Scientist: An arginine reaches from a strand of our target, a DUF4286 family protein, into a site made of strands, helices and a loop.

The target sequence is MIVYEVNIKVREAVADDYRAWLGDHVRELLTLPGFLSAEVMVLEPEQPTPEQQELVVAYRLDSHHSLIRYLAEHAPRMRAKANERFEGQFEISRRVLAPLVEMLRVD

The starting minibinder, 68 residues long, is MLEKEIEVEVNGETFTADVWFVEILDHPGKIDFVINFKVKPTQSDDDVDKALILIIEEAEAIKEELEQ

Computed backbone of the complex, before any changes:
């Protein structure tokens, strides 16, 4: 299992519309092979910038192979959908994380 | 833990990532990896996706070698 973390800086002027669109976008990705779950978060900055919001989507996938399939087979069309509405209004960066251990509270 | 810089080329442009290879805590001898991939604002999103695929593929090859 891996985490594909997408970090998004979006202009404040479109941020409400972007967040609503992002929910539908994430739901579509969760229908794809190997996507297990997603968390959509807003970064709480130490110094707020009035021009943008920062969002984080942490996708959990079953393997790196499923991520490669997504990037090769689906990412271009999913990116086209984002650009259709928001071109020039957001920037993204990405990480691939490996869970070393999940620790739960022990009762 | 082993850190490597992986460099790949897509359409004449060089992409780099820092990759950390870590042993899975409850599975001795099993290796996983973390990719820190940075993209310049001028880089094509298609080329970025292709570069990430190549970086993952190279990291997987290194992981398999480390697990031998």
């Amino acid at each position: 299992m891996i985490v594909y973390e997408v970090n998004i800086k979006v202009r404040e002027a479109v941020a409400d519309d972007y967040r609503a669109w992002l929910g539908d976008h994430v739901r579509e990705l969760l229908t794809l092979p190997g996507f297990l779950s997603a968390e959509v978060m807003v970064l709480e900055p130490e110094q707020p910038t009035p021009e943008q919001q920062e969002l984080v989507v942490a996708y959990r996938l079953d393997s790196h192979h499923s991520l490669i399939r997504y990037l090769a087979e689906h990412a271009p069309r999913m990116r086209a959908k984002a650009n259709e509405r928001f071109e020039g209004q957001f920037e993204i960066s990405r990480r691939v994380l490996a869970p070393l251990v999940e620790m739960l509270r022990v009762d | 833990m082993l850190e490597k810089e992986i460099e790949v080329e897509v359409n004449g442009e060089t992409f780099t990532a820092d990759v950390w290879f870590v042993e899975i805590l409850d599975h001795p001898g099993k290796i996983d990896f973390v990719i820190n991939f940075k993209v310049k604002p001028t880089q094509s999103d298609d080329d970025v996706d292709k570069a990430l695929i190549l970086i993952i593929e190279e990291a997987e090859a290194i992981k398999e070698e480390l697990e031998q």

Colleague: The structures and binding effects here are all computed, not measured. Each mutant is compared with the parent sequence, the best binder so far.

Scientist: What does Asp49 to Trp do in the binder's helix?

Colleague: It is inferior by the score. Asp49 touches target Leu71 and forms salt bridges with target Arg79 and Arg94. The mutant cannot be placed reliably, so lost charge pairing is only a likely explanation.

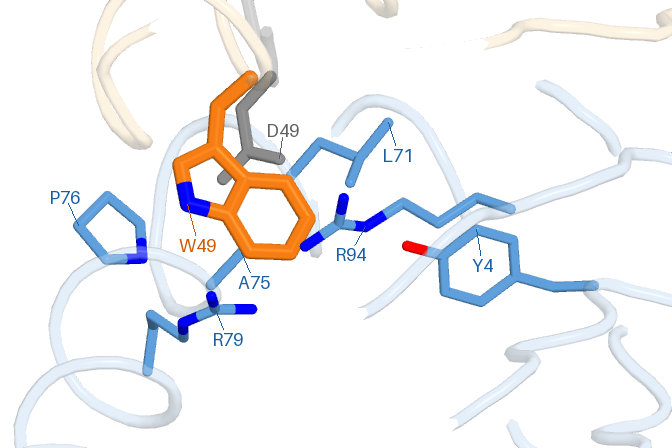
Asp49 to Trp near target Arg79 and Arg94, with the old side chain gray, the new one orange and target residues blue. Dashes in these pictures mark polar contacts in a single prediction; a bond that most other predictions lack is treated as absent in the text.

Scientist: And Val22 to Phe with Val34 to Ser, on the second and third strands?

Colleague: The pair is predicted to stabilize the complex greatly and enters the parent sequence. Val22 meets only target Leu100, whereas Phe22 also covers Ala98 and Pro99. Ser34 still touches target Leu97, and binder Leu25 gains packing and a backbone hydrogen bond with target Leu100. The ring plausibly suits this nonpolar loop, though neither edit is isolated.

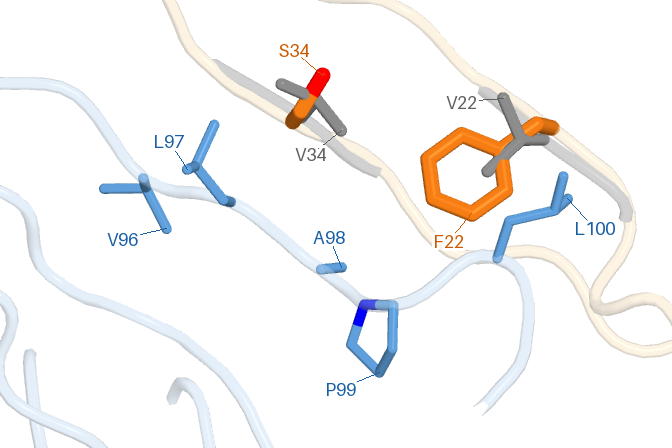
Val22 to Phe and Val34 to Ser beside target Val96 through Leu100.

Scientist: What about Phe22 to Asp?

Colleague: That mutant is inferior by the score. Asp22 keeps target Leu100 but loses Ala98 and Pro99, and binder Leu25 no longer rests against Leu100. Although Ser34 gains a hydrogen bond to the target backbone, nonpolar coverage seems to matter more.

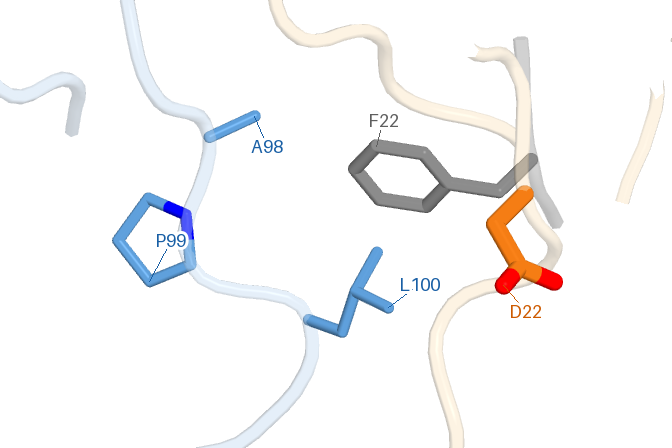
Phe22 to Asp beside target Ala98, Pro99 and Leu100.

Scientist: And Leu25 to Trp in a loop, with Ile56 to Val in the helix?

Colleague: Strong destabilization is predicted. Trp25 keeps leucine's contacts and adds target Met103, while the shorter Val56 loses target Leu67 and Ser34 loses target Leu97. Either edit could be responsible.

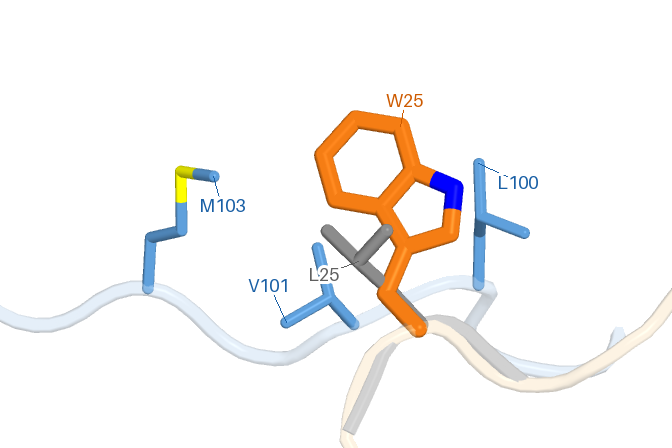
Leu25 to Trp near target Leu100, Val101 and Met103.

Scientist: How does Asp49 to Glu fare?

Colleague: It scores about level, so the parent sequence stays. Glu49 keeps the salt bridges to target Arg79 and Arg94, and binder Asp45 gains one to Arg94. Charge appears more important here than length.

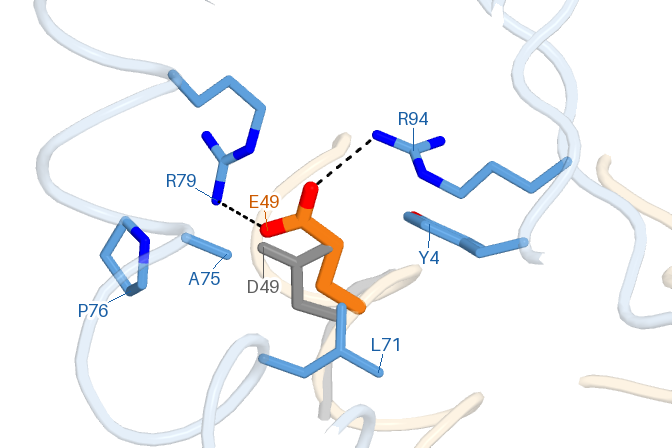
Asp49 to Glu near target Leu71, Arg79 and Arg94.

Scientist: And Leu25 to Met?

Colleague: Predicted stability hardly changes, and leucine stays. Both flank target Leu100 and Val101 and make the same backbone hydrogen bond, as befits nonpolar residues of similar size.

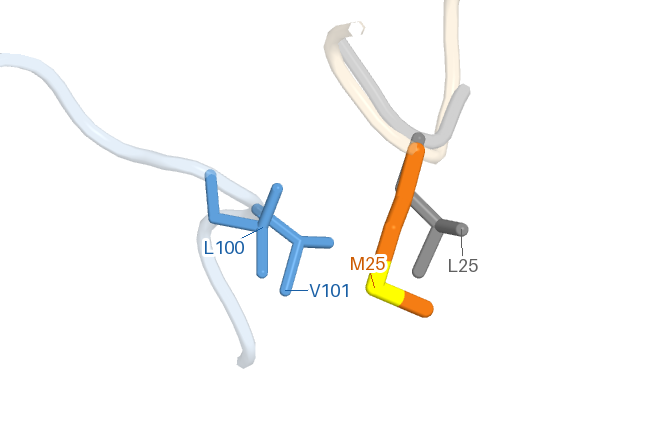
Leu25 to Met beside target Leu100 and Val101.

Scientist: What about Asp45 to Asn, early in the helix?

Colleague: It is roughly a tie and is not kept. Both residues lie against target Arg79, suggesting that this charge is dispensable.

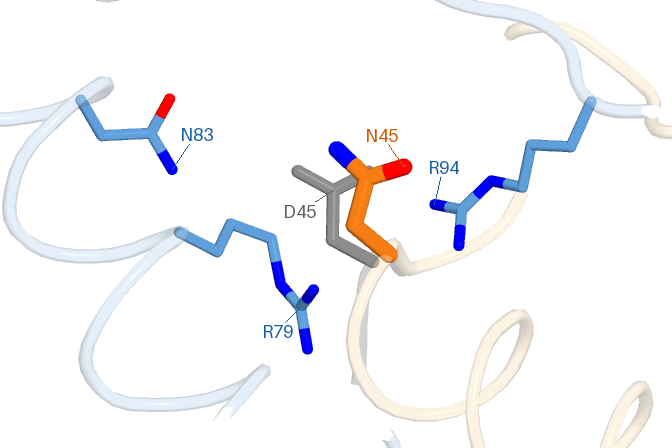
Asp45 to Asn near target Arg79, Asn83 and Arg94.

Scientist: And Ile56 to Gln?

Colleague: The score barely moves, so isoleucine remains. Gln56 holds target Leu67 and Ile68 but leaves His64, which gains a hydrogen bond from binder Asp32. That may offset placing a polar group by a greasy patch.

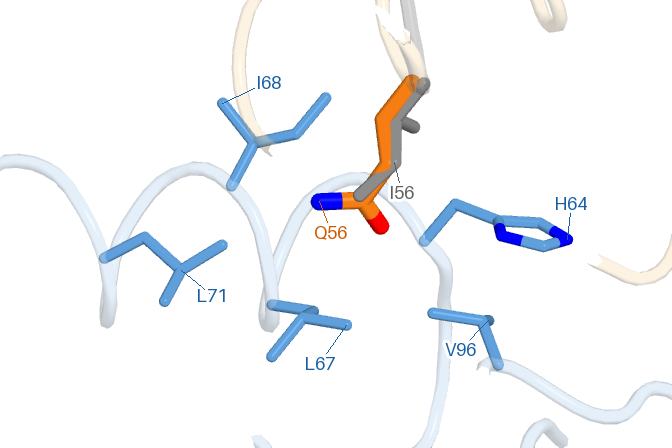
Ile56 to Gln near target His64, Leu67 and Ile68.

Scientist: What of Asp26 to Gly in the loop, with Glu60 to Tyr in the helix?

Colleague: Together they are predicted to destabilize the complex. Gly26 loses a faint contact with target Val101. Tyr60 trades a hydrogen bond to target His64 for packing, while binder Asp32 bonds to that histidine. The trade or a floppier loop could explain the cost.

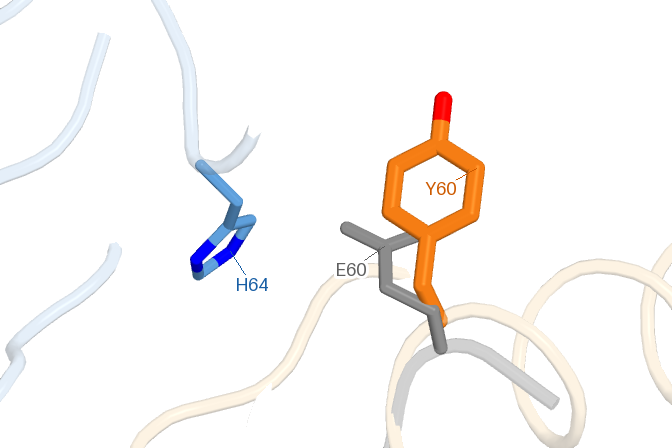
Glu60 to Tyr beside target His64.

Scientist: And Asn36 to Glu, on the third strand?

Colleague: It is superior by the score and joins the parent sequence. Asn36 only grazes target Arg95, whereas Glu36 settles against it. Opposite charges may help, although no salt bridge is modelled.

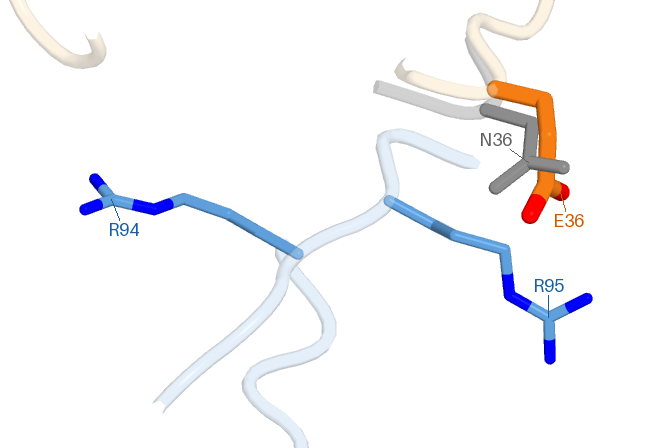
Asn36 to Glu beside target Arg94 and Arg95.

Scientist: How about Leu25 to Phe with Asp45 to Trp?

Colleague: By the score, this mutant is inferior. Phe25 keeps its backbone bond to target Leu100 but stops packing there. Trp45 reaches target Phe90 and Ile92 but gives up a salt bridge that this parent sequence makes to target Arg94. New contacts appear elsewhere too, yet apparently do not compensate.

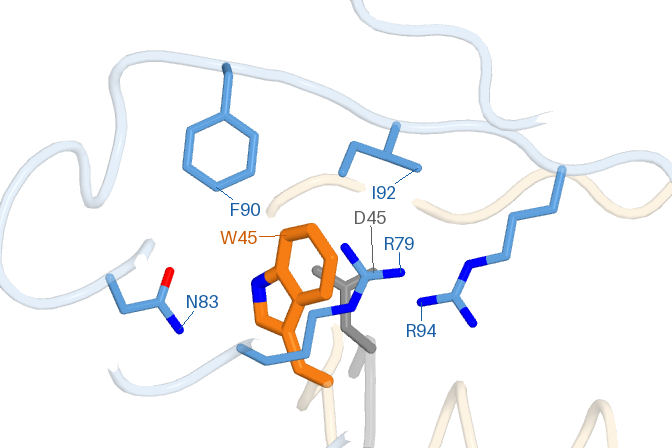
Asp45 to Trp near target Arg79, Phe90, Ile92 and Arg94.

Scientist: And Asp32 to Ala with Glu36 to Leu, both on the third strand?

Colleague: They are predicted to destabilize the complex sharply. Ala32 scarcely reaches target Ala98, where aspartate fits closely, while Leu36 still meets target Arg95. These modest contact changes explain little, though removing two acids may weaken electrostatic attraction.

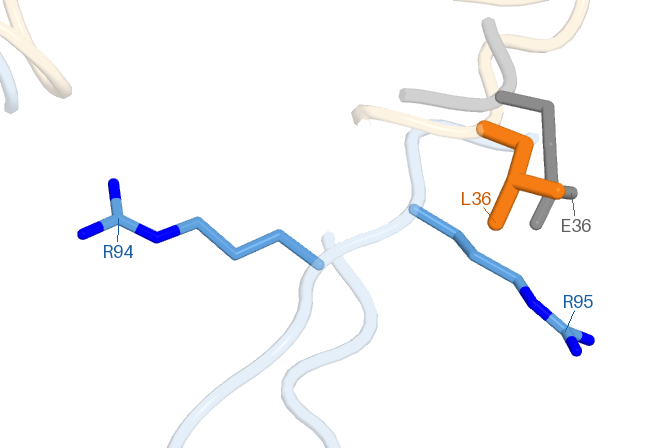
Glu36 to Leu beside target Arg94 and Arg95.

Scientist: What does Val48 to Ala do in the helix?

Colleague: It is predicted to stabilize the complex and is carried forward. Both residues merely brush target Arg94. Binder Ser34 gains a hydrogen bond to the backbone of target Ala98, but inferior mutants show that too, so the contacts leave the gain unexplained.

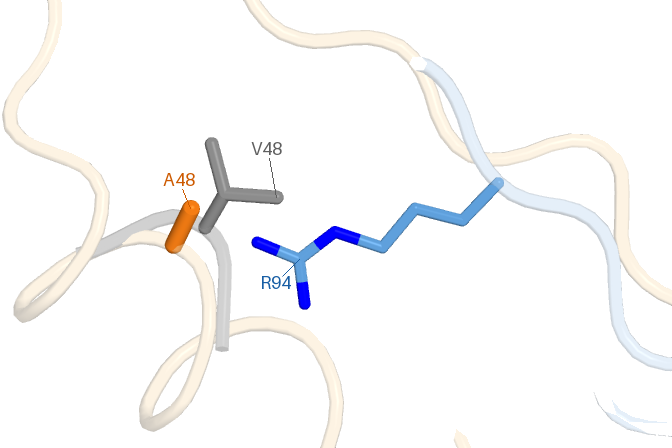
Val48 to Ala near target Arg94.

Scientist: And Phe33 to Ser on the third strand, with Ile56 to Lys?

Colleague: That mutant is far inferior by the score. Ser33 largely loses the ring's contact with target His64. Lys56 keeps isoleucine's partners and, like binder Asp32, gains a hydrogen bond to His64. Losing the ring or putting a charge beside target Leu67 and Ile68 could outweigh those bonds.

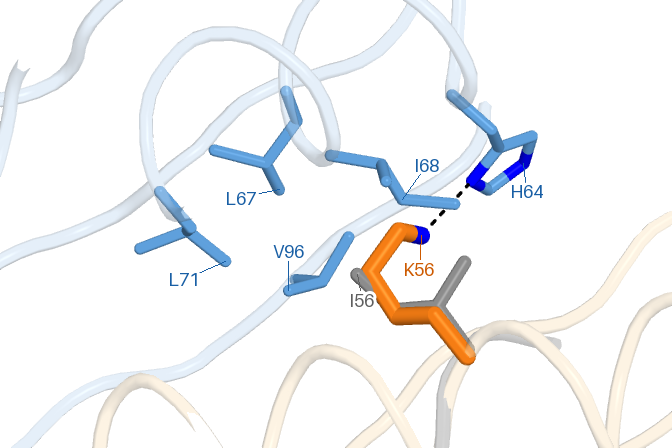
Ile56 to Lys near target His64, Leu67 and Ile68.

Scientist: What about Asp45 to Leu with its neighbour Asp46 to Asn?

Colleague: Predicted stability is about unchanged, and neither is kept. Leu45 adds contact with target Ile92, while Asn46 loses the salt bridge to target Arg79. The effects may cancel, or both may be small.

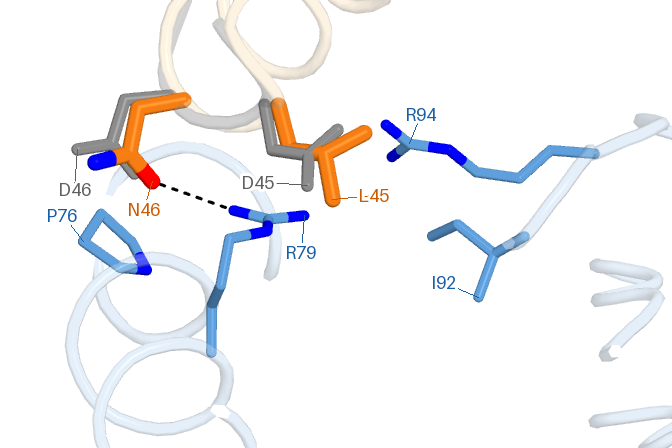
Asp45 to Leu and Asp46 to Asn near target Pro76, Arg79 and Ile92.

Scientist: And Ile35 to Trp on the third strand, with Glu60 to Leu?

Colleague: This mutant is superior by the score and becomes the parent sequence. Ile35 meets only target Val96. Trp35 keeps that contact and its backbone hydrogen bond while reaching target Tyr4, Leu67, Arg94 and Arg95. Leu60 covers target His64 and His65, where Glu60 only skims His64. Binder Ser34 and Asp49 lose some contacts, but broader packing from either edit or both plausibly outweighs that.

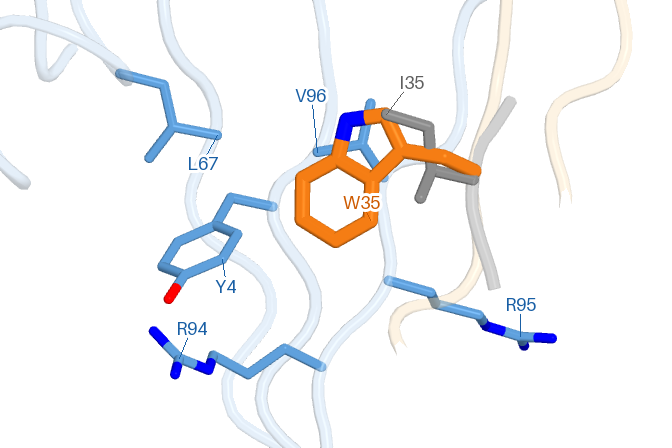
Ile35 to Trp among target Tyr4, Leu67, Arg94, Arg95 and Val96.

Scientist: How do Ala48 to Leu and Ile56 to Met fare?

Colleague: A large destabilization is predicted. Leu48 still just grazes target Arg94, and Met56 retains target Leu67 and Ile68. However, binder Trp35 loses target Tyr4, and binder Phe37 loses its backbone hydrogen bond to Arg94. The new side chains may nudge the binder's strand out of place.

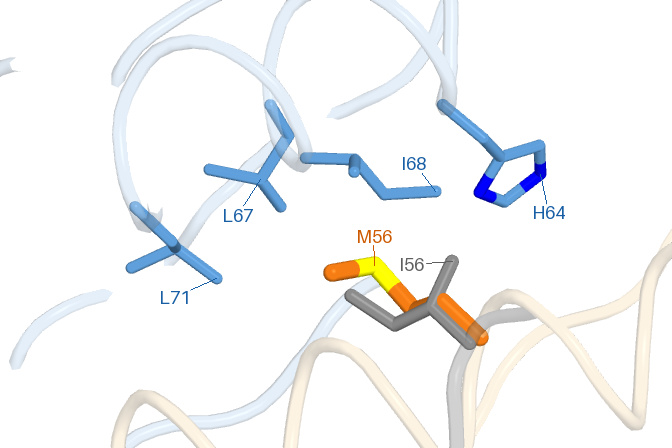
Ile56 to Met near target Leu67 and Ile68.

Scientist: Which design is best overall?

Colleague: The one carrying Val22 to Phe, Val34 to Ser, Ile35 to Trp, Asn36 to Glu, Val48 to Ala and Glu60 to Leu. It is far superior to the start by the score, with a confidently predicted interface.

Its sequence is MLEKEIEVEVNGETFTADVWFFEILDHPGKIDFSWEFKVKPTQSDDDADKALILIIEEALAIKEELEQ

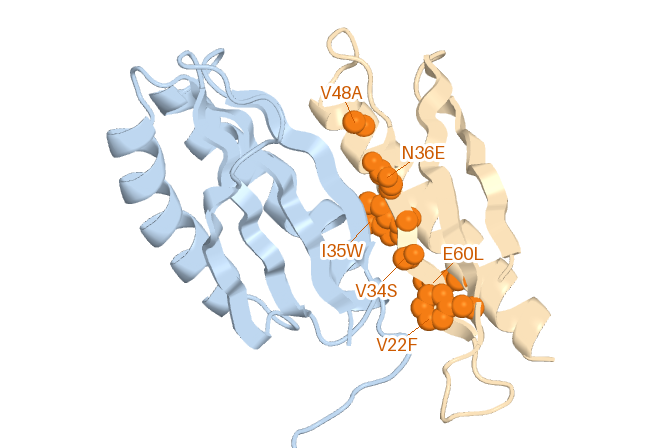
The final complex, with the target pale blue, the binder pale orange and side chains that differ from the start as orange spheres.

Scientist: So what does this target want from a binder?

Colleague: The predictions favor a strand that pairs its backbone with target Arg94 and Val96, carrying Trp35 for broad packing and Glu36 against target Arg95. They favor Phe22 and a Leu or Met at binder position 25 over the target's nonpolar loop. Along the binder's helix, they favor a small residue at 48, an acid at 49 facing target Arg79 and Arg94, and nonpolar packing from 52, 53, 56 and 60, though 56 tolerates Gln and Leu60 is supported only together with Trp35.

They argue against Asp at 22 and Trp at 49. Less certainly, because the evidence comes from paired edits, they discourage aromatics at 25, Leu at 48, Val, Lys or Met at 56, and trimming Asp32 or Phe33.